# Designing a minibinder against ribosomal protein uL23c

The target was uL23c, a protein of the large subunit of the chloroplast ribosome, here from diatoms (Bacillariophyta).

Target sequence: MIKFSHIKCNSNHIIKYPIITDKATRLLENNKYSFIVDPHSDKITIRTSIENLFNVKVIKINTCQLPRKKKRVGKYTGWKSHYKKAIVTLSKGDTINLFAEN

Starting binder, 90 residues: SEEEREELIEKAKIAKNVFAQLFKLKRRYIRNGGKEPLGLFESELKAFLRLAERMRRKFLKRGDYENAEYFKNAVKELREFIKIYRKYNQ

Structure prediction before any mutation:
């Protein structure tokens, strides 16, 4: 199951798409942007990717692995795919255009 | 308090920037008659609607009617956006 957003395309493999839920919009009020990112990326890579992609200064990053469904193959339990959530706090005065035309 | 009022105004600036972007997207979506995918789910439009509603209520409570009017109009725009989205995806 794939979520699409306006930032879905080809500019960066680390940052996949923004998360827009009620909880995420409350964070957005505090200049905190939530993204689905490459589950194997670290905070430094995520910071660099966001700063380069949107030309902003990131002051804090929090990450969390998202729950995923287990896939059973015979007597083994395997992992399907999983996602990492990143909550990115921007410097005051910096914003991200969530709906930019490409 | 004075600090809380200033924080709310800063939060409103951020929200207004997001809504300006979103309403540009709405105009483009209407212009192409929904032939191009929106890139947002209805649930995401509803999340923005609830943000606008929350902001309106906060400014009404504090007597800031100028900002309350802005977010009243944002609620109206988002309700229309959702109706158009539903029309184009039926």
């Amino acid at each position: 199951m794939i979520k699409f957003s306006h930032i879905k395309c080809n500019s960066n493999h680390i940052i996949k798409y923004p998360i827009i839920t009620d909880k995420a919009t409350r964070l957005l009020e505090n200049n905190k942007y939530s993204f689905i990112v490459d589950p194997h990326s670290d905070k430094i890579t995520i910071r660099t990717s966001i700063e380069n992609l949107f030309n902003v200064k990131v002051i804090k990053i929090n990450t969390c692995q998202l729950p995923r469904k287990k896939k059973r193959v015979g007597k083994y339990t395997g992992w399907k795919s999983h996602y990492k959530k990143a909550i990115v706090t921007l410097s005051k005065g910096d914003t991200i255009n969530l709906f930019a035309e490409n | 308090s004075e600090e809380e009022r200033e924080e709310l105004i800063e939060k409103a600036k951020i929200a207004k920037n997001v809504f300006a972007q979103l309403f540009k997207l709405k105009r483009r979506y209407i212009r192409n008659g929904g032939k191009e995918p929106l890139g947002l789910f209805e649930s995401e439009l509803k999340a923005f609607l609830r943000l606008a509603e929350r902001m309106r209520r906060k400014f009404l409570k504090r007597g800031d009617y100028e900002n309350a009017e802005y977010f009243k109009n944002a609620v109206k725009e988002l309700r229309e956006f959702i109706k158009i989205y539903r029309k184009y995806n039926q």

The site on the target included the helical residues Asp22, Thr25, Arg26, Leu28, Glu29 and Asn30, with Tyr33 on a strand. Loops supplied Ile20, Thr21, Asn31 and much of the stretch from Lys92 to Asn102. The binder faced this surface with its first two helices and the loop between them.

Each candidate was built on the current lead, the best design up to that point, and compared with it. All structures and changes in binding were computed, and none was confirmed by measurement. Mutated positions always belong to the binder.

## Isoleucine in place of Val18

Substituting isoleucine for Val18 was predicted to be neutral with respect to affinity. Both side chains packed against the target's Leu28 from helix 1, and the extra carbon found no new partner. The starting design remained the lead.

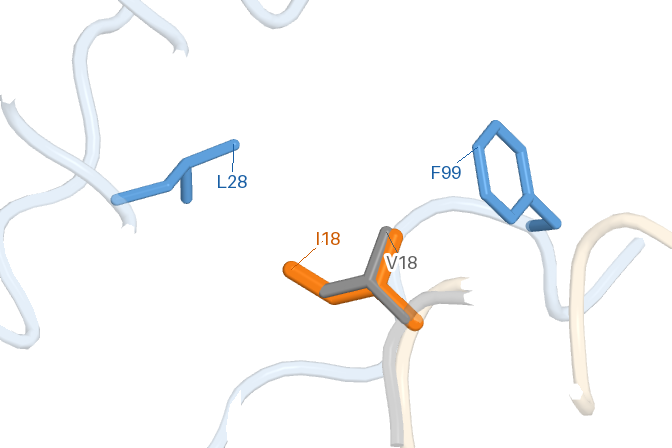
Isoleucine in place of Val18 near target Leu28 and Phe99, with the old side chain gray, the new one orange and target residues blue. In every panel, a dashed line is a polar contact in that particular model; some don't hold up in repeat predictions, and the text doesn't count them.

## Isoleucine in place of Leu51

When isoleucine replaced Leu51, predicted binding was greatly weakened. Leucine, on helix 2, had rested against the target's Thr25 and Glu29, whereas the mutant could not be placed reliably on the target. Isoleucine is the same size but branches next to the backbone, a shape that may have fitted poorly here. The mutation was dropped.

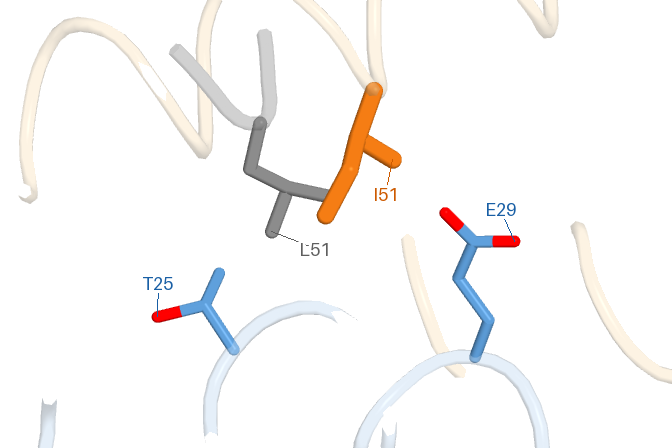
Isoleucine in place of Leu51, with target Thr25 and Glu29.

## Arginine in place of Asn17

The binder bearing arginine in place of Asn17 was predicted to engage the target more tightly than the current lead. From helix 1, asparagine had only grazed the target's Thr95, while arginine packed against it. The longer side chain probably helped by spanning the gap to that loop. This candidate became the lead.

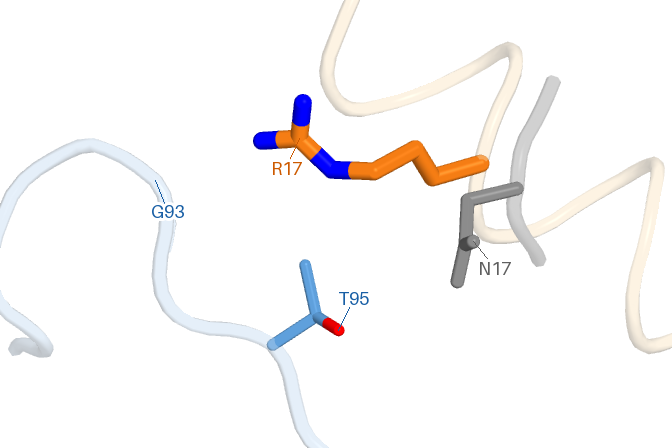
Arginine in place of Asn17, with target Gly93 and Thr95.

## Glycine in place of Ile14, valine in place of Glu44

Substituting glycine for Ile14 and valine for Glu44 sharply reduced predicted affinity. Ile14, on helix 1, had contacted the target's Glu29 and Asn31, and Glu44, on helix 2, its Ile20. The mutant had no dependable binding pose. Glycine removes a side chain, and both replacements favor helices less, so either could have been responsible. Neither was kept.

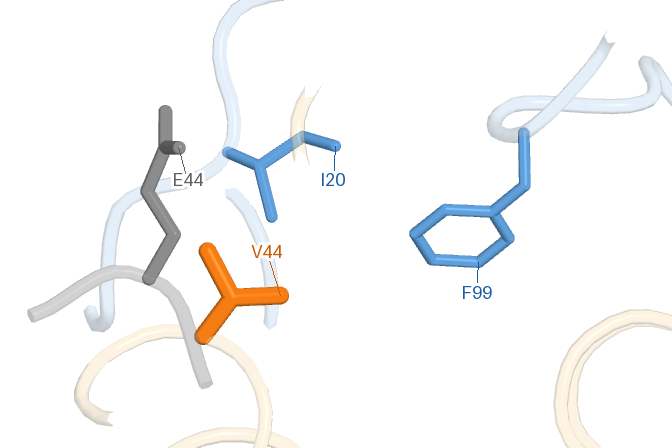
Valine in place of Glu44, with target Ile20 and Phe99.

## Valine in place of Ala15, isoleucine in place of Val18

When valine replaced Ala15 and isoleucine replaced Val18, predicted binding improved. Alanine had made no consistent contact from helix 1, but Val15 reached the target's Glu29. Val18 had only brushed the target's Phe99 in this lead, whereas Ile18 packed against both Leu28 and Phe99. The binder's Arg17 also gained a hydrogen bond to the backbone of target Gly93, while its Arg28 stopped packing against target Glu101.

The slightly larger hydrophobic residues plausibly filled space at the interface. Ile18 alone had been neutral, but before Arg17 was present, so the gain could not be assigned to one mutation. Both joined Arg17 in the new lead.

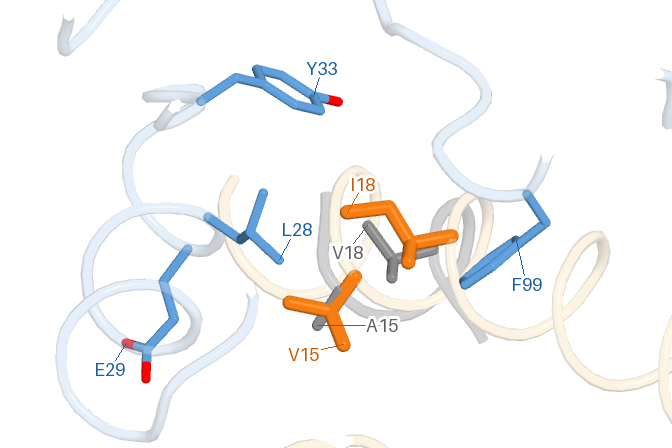
Valine in place of Ala15 and isoleucine in place of Val18, with target Leu28, Glu29, Tyr33 and Phe99.

## Histidine in place of Arg17, alanine in place of Arg54

The binder bearing histidine at 17 and alanine at 54 was predicted to engage the target far less tightly than the current lead. Arg17 had reached the target's Gly93 and Thr95. Arg54, on helix 2, had hydrogen-bonded to target Thr25 and lain against Arg26 despite their like charges. No convincing complex emerged with the shorter residues, perhaps because polar contacts were lost from both helices at once. Both arginines stayed.

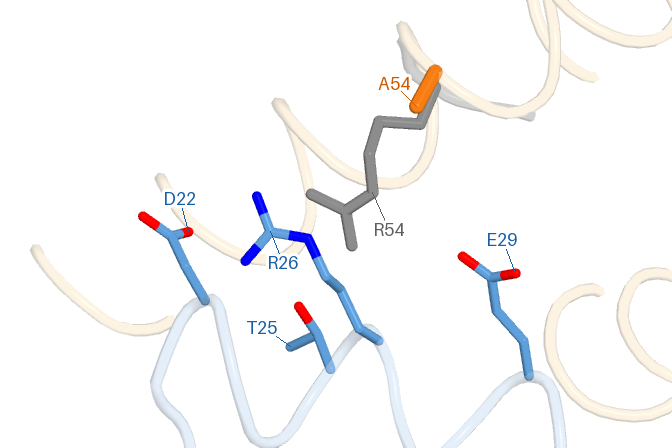
Alanine in place of Arg54, overlaid on the lead's pose, with target Asp22, Thr25, Arg26 and Glu29.

## Asparagine in place of Ile14, glutamine in place of Glu44

Substituting asparagine for Ile14 and glutamine for Glu44 had little effect on predicted affinity. Asn14 preserved the contact with target Asn31, added packing on Glu29 and hydrogen-bonded to that residue's backbone. Gln44 lay against target Ile20 as glutamate had, suggesting that the charge was dispensable.

Elsewhere, the binder's Ile18 shifted from target Leu28 to Tyr33, its Ala47 shifted from target Thr21 to Asp22, and its Arg17 lost the backbone hydrogen bond. Gains and losses may have cancelled, and the lead was unchanged.

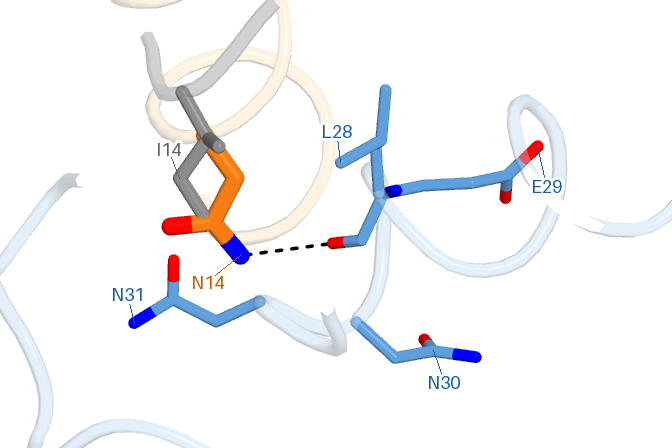
Asparagine in place of Ile14, with target Leu28, Glu29, Asn30 and Asn31.

## Methionine in place of Leu22, valine in place of Leu40

When methionine replaced Leu22 and valine replaced Leu40, predicted binding was weakened. Both leucines had packed against the target's Phe99, one from helix 1 and the other from the loop. Met22 maintained contact, but the shorter Val40 scarcely reached the ring. Poorer burial of Phe99 was a likely cause, although methionine may also have contributed. Both leucines were retained.

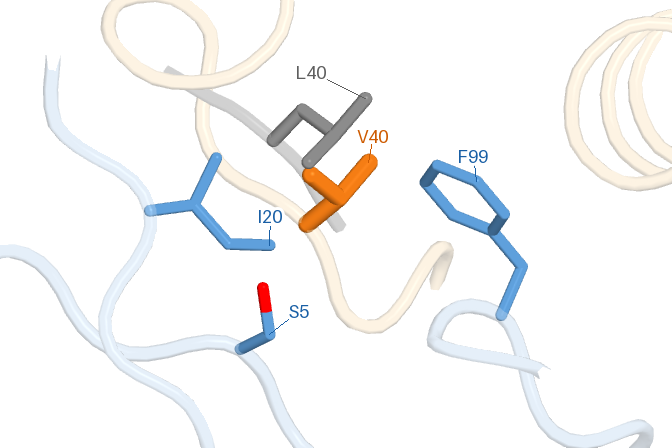
Valine in place of Leu40, with target Ser5, Ile20 and Phe99.

## Asparagine in place of Arg50

The binder bearing asparagine in place of Arg50 was predicted to engage the target about as tightly as the current lead. On helix 2, a salt bridge to the target's Asp22 gave way to a hydrogen bond, and packing against that residue persisted. A neutral donor apparently sufficed, but offered no reason to change the lead.

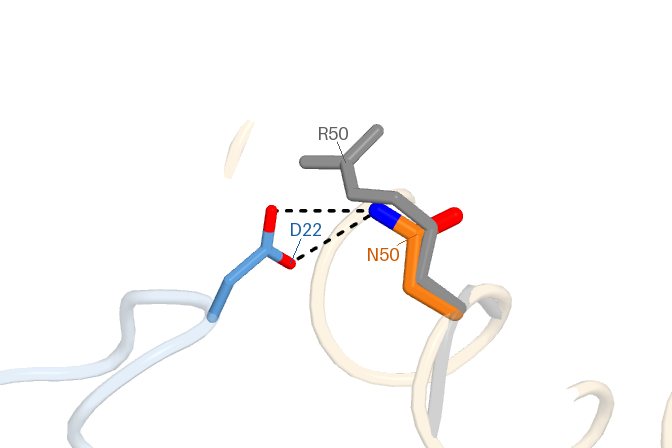
Asparagine in place of Arg50, with the old binder overlaid on the new pose beside target Asp22.

## Glycine in place of Gln21, methionine in place of Leu51

Substituting glycine for Gln21 and methionine for Leu51 was roughly neutral for predicted affinity. Gln21, on helix 1, had packed against the target's Asn97 and Phe99, while glycine made only marginal contact with Phe99. Met51 kept target Thr25 and exchanged Glu29 for Leu28, and the binder's Arg28 regained packing on target Glu101.

Like leucine, methionine is unbranched next to the backbone, which might explain why it was accommodated where isoleucine was not. Compensation between the two mutations remained possible, and neither was adopted.

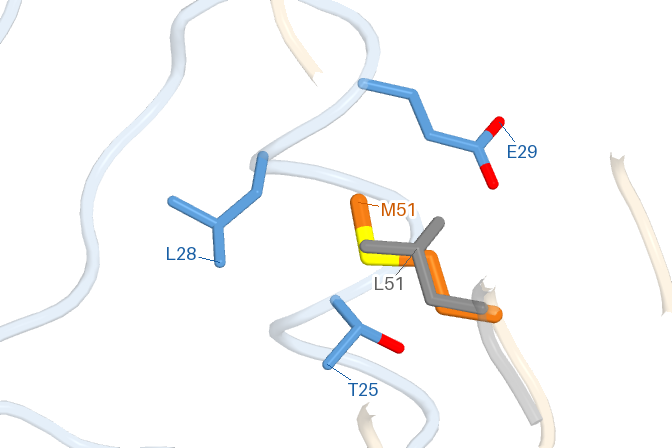
Methionine in place of Leu51, with target Thr25, Leu28 and Glu29.

## Threonine in place of Lys58

When threonine replaced Lys58, predicted binding was essentially unchanged. Lysine, on helix 2, had formed a salt bridge with the target's Glu29, but threonine made no lasting contact. The binder's Arg54 also lost its hydrogen bond to target Thr25. Both interactions seemed to contribute little, as can happen when water competes for polar groups. The lead kept its lysine.

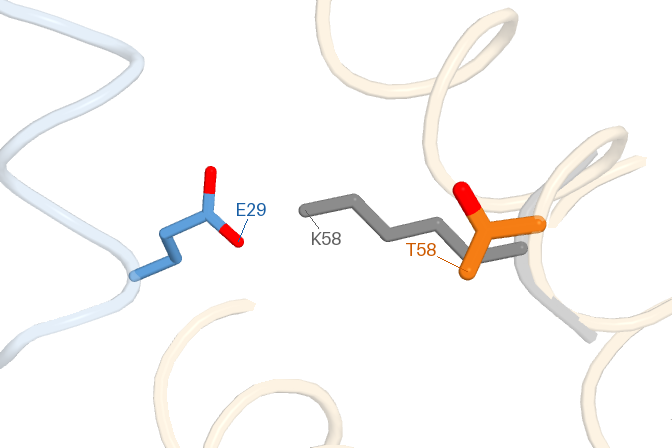
Threonine in place of Lys58, with target Glu29.

## Tyrosine in place of Ile18

The binder bearing tyrosine in place of Ile18 was predicted to engage the target much less tightly than the current lead. Tyrosine kept the target's Leu28, packed against Tyr33 and Leu98, and hydrogen-bonded to Tyr33 and the Ile96 backbone. However, it gave up target Phe99, and the binder's Arg17 lost its bond to target Gly93. The ring may have been too bulky for the helix to seat well. Isoleucine stayed.

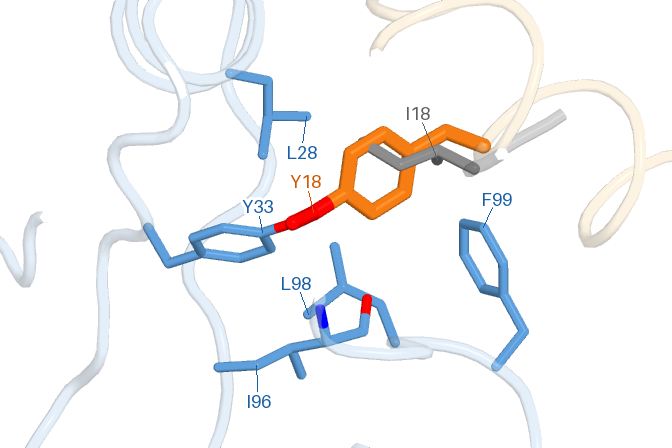
Tyrosine in place of Ile18, with target Leu28, Tyr33, Ile96, Leu98 and Phe99.

## Valine in place of Lys58

Substituting valine for Lys58 was predicted to be neutral with respect to affinity. As with threonine, the salt bridge to target Glu29 and the bond from binder Arg54 to target Thr25 disappeared. The binder's Ile14, Arg28 and Phe48 gained packing on target Glu29, Glu101 and Leu28, respectively. The salt bridge again looked dispensable, and the lead stood.

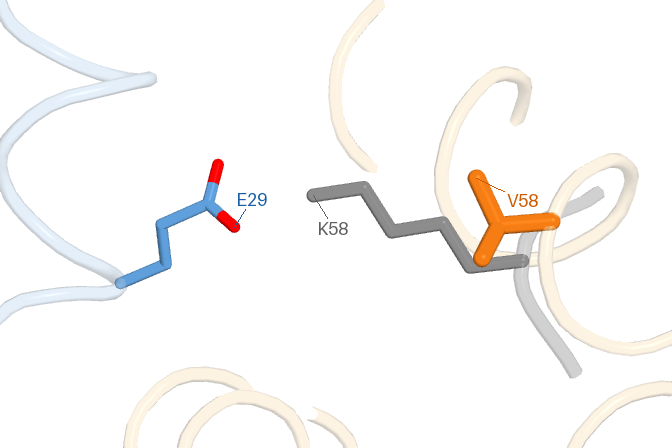
Valine in place of Lys58, with target Glu29.

## Tyrosines in place of Phe48 and Arg54

When tyrosines replaced Phe48 and Arg54, predicted binding was severely weakened. Phe48, on helix 2, had packed against the target's Ile20, Thr25 and Phe99, and Arg54 against its Thr25 and Arg26. The mutant's placement was uncertain. A hydroxyl in largely nonpolar surroundings at 48, or a rigid ring replacing arginine at 54, could have been the cause. Both mutations were discarded.

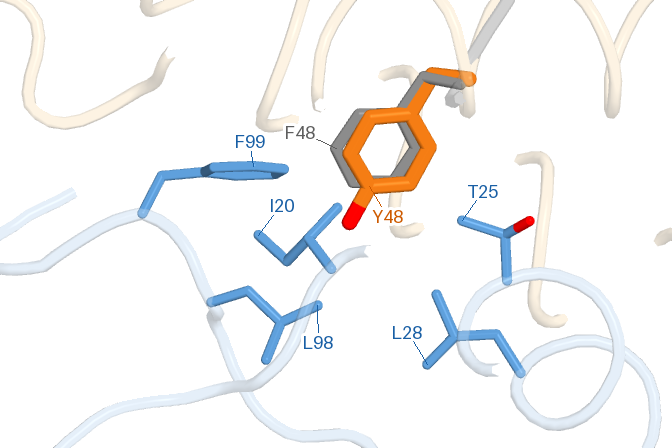
Tyrosine in place of Phe48, overlaid on the lead's pose, with target Ile20, Thr25, Leu28, Leu98 and Phe99.

## Tryptophan in place of Ile18

The binder bearing tryptophan in place of Ile18 was predicted to engage the target far less tightly than the current lead. Like tyrosine, it packed against the target's Leu28, Tyr33 and Leu98, hydrogen-bonded to Tyr33 and lost Phe99. The binder's Phe48 also lost target Thr25. The similar behavior of both aromatics suggested a size limit that added contacts could not overcome. Tryptophan was not kept.

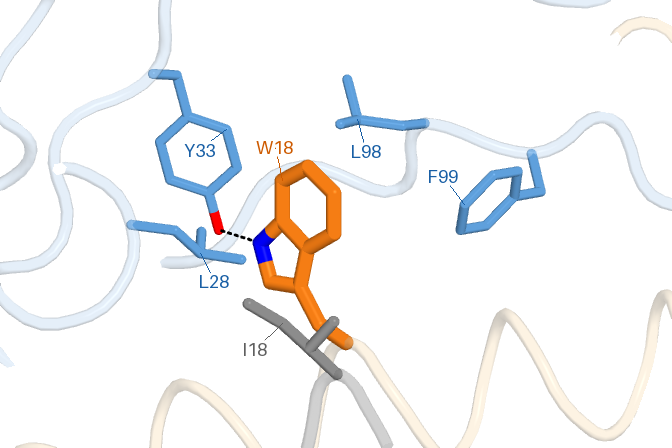
Tryptophan in place of Ile18, with target Leu28, Tyr33, Leu98 and Phe99.

## Tyrosine in place of Glu10, methionine in place of Ile14

Substituting tyrosine for Glu10 and methionine for Ile14 greatly reduced predicted affinity. On helix 1, Tyr10 packed against the target's Lys92, which glutamate had hardly reached, and Met14 preserved the contact with target Asn31. These contacts did not explain the decline. Neither mutation was carried forward.

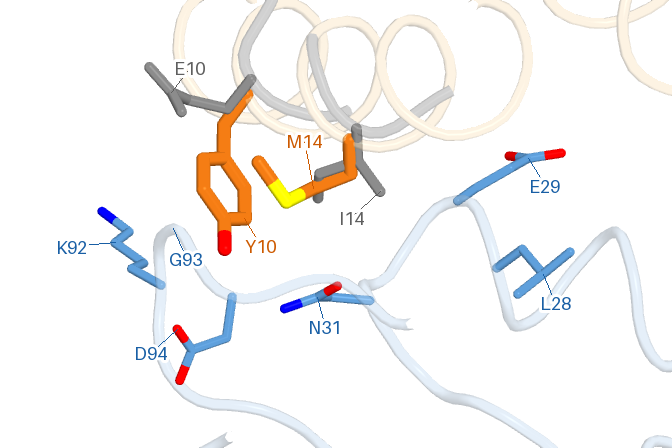
Tyrosine in place of Glu10 and methionine in place of Ile14, with target Leu28, Glu29, Asn31, Lys92, Gly93 and Asp94.

## Isoleucine in place of Phe48

When isoleucine replaced Phe48, predicted binding was left about the same. Isoleucine kept the target's Ile20 and Phe99 but lost Thr25. The binder's Ala47 gained target Asp22, while its Arg17 lost the bond to target Gly93 and its Gln21 stopped packing on target Phe99. Hydrophobic bulk apparently served here without an aromatic ring. The lead was unchanged.

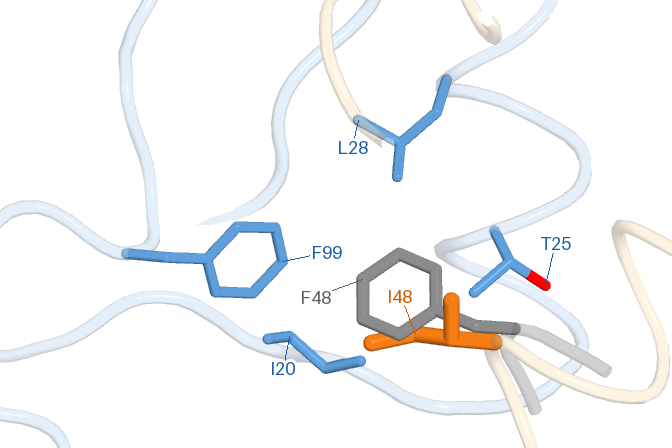
Isoleucine in place of Phe48, with target Ile20, Thr25, Leu28 and Phe99.

## The final design

The best design carried valine in place of Ala15, arginine in place of Asn17 and isoleucine in place of Val18, all on helix 1. It was predicted to bind far better than the starting design, with a confidently modelled interface.

Final sequence: SEEEREELIEKAKIVKRIFAQLFKLKRRYIRNGGKEPLGLFESELKAFLRLAERMRRKFLKRGDYENAEYFKNAVKELREFIKIYRKYNQ

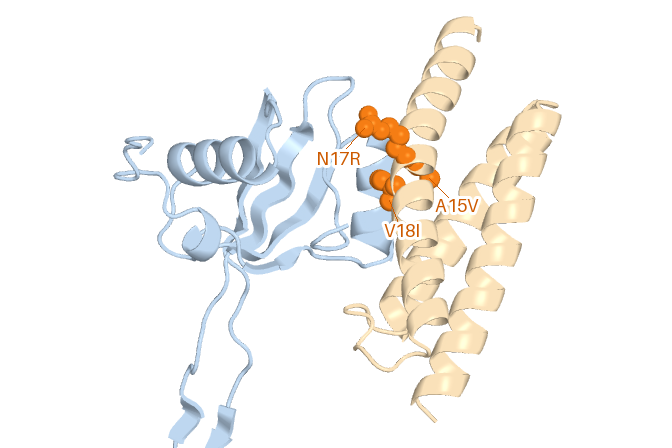
The final complex, with the target pale blue, the binder pale orange and the mutated side chains as orange spheres.

## What this target wants from a binder

The predictions favored hydrophobic cover for the target's Phe99, supplied by binder Ile18, Leu22, Leu25, Leu40 and Phe48. Position 18 suited a compact aliphatic residue, best as isoleucine paired with Val15, while position 48 accepted phenylalanine or isoleucine. Against the target's helix, binder position 51 suited leucine, with methionine tolerated in a double mutant.

Among polar residues, the predictions favored a long arginine at binder position 17, reaching target Thr95 and the Gly93 backbone. The binder's salt bridges from positions 50 and 58 could be replaced at little predicted cost. Arg54 was prudent to keep, although it was only ever replaced alongside another residue.

The clearest things to avoid were aromatics at binder position 18 and isoleucine at 51. Gly14 with Val44, His17 with Ala54, Met22 with Val40, Tyr48 with Tyr54, and Tyr10 with Met14 were disfavored as pairs. Overall, the predictions favored side chains that fitted the available space, and extra contacts alone did not ensure a better design.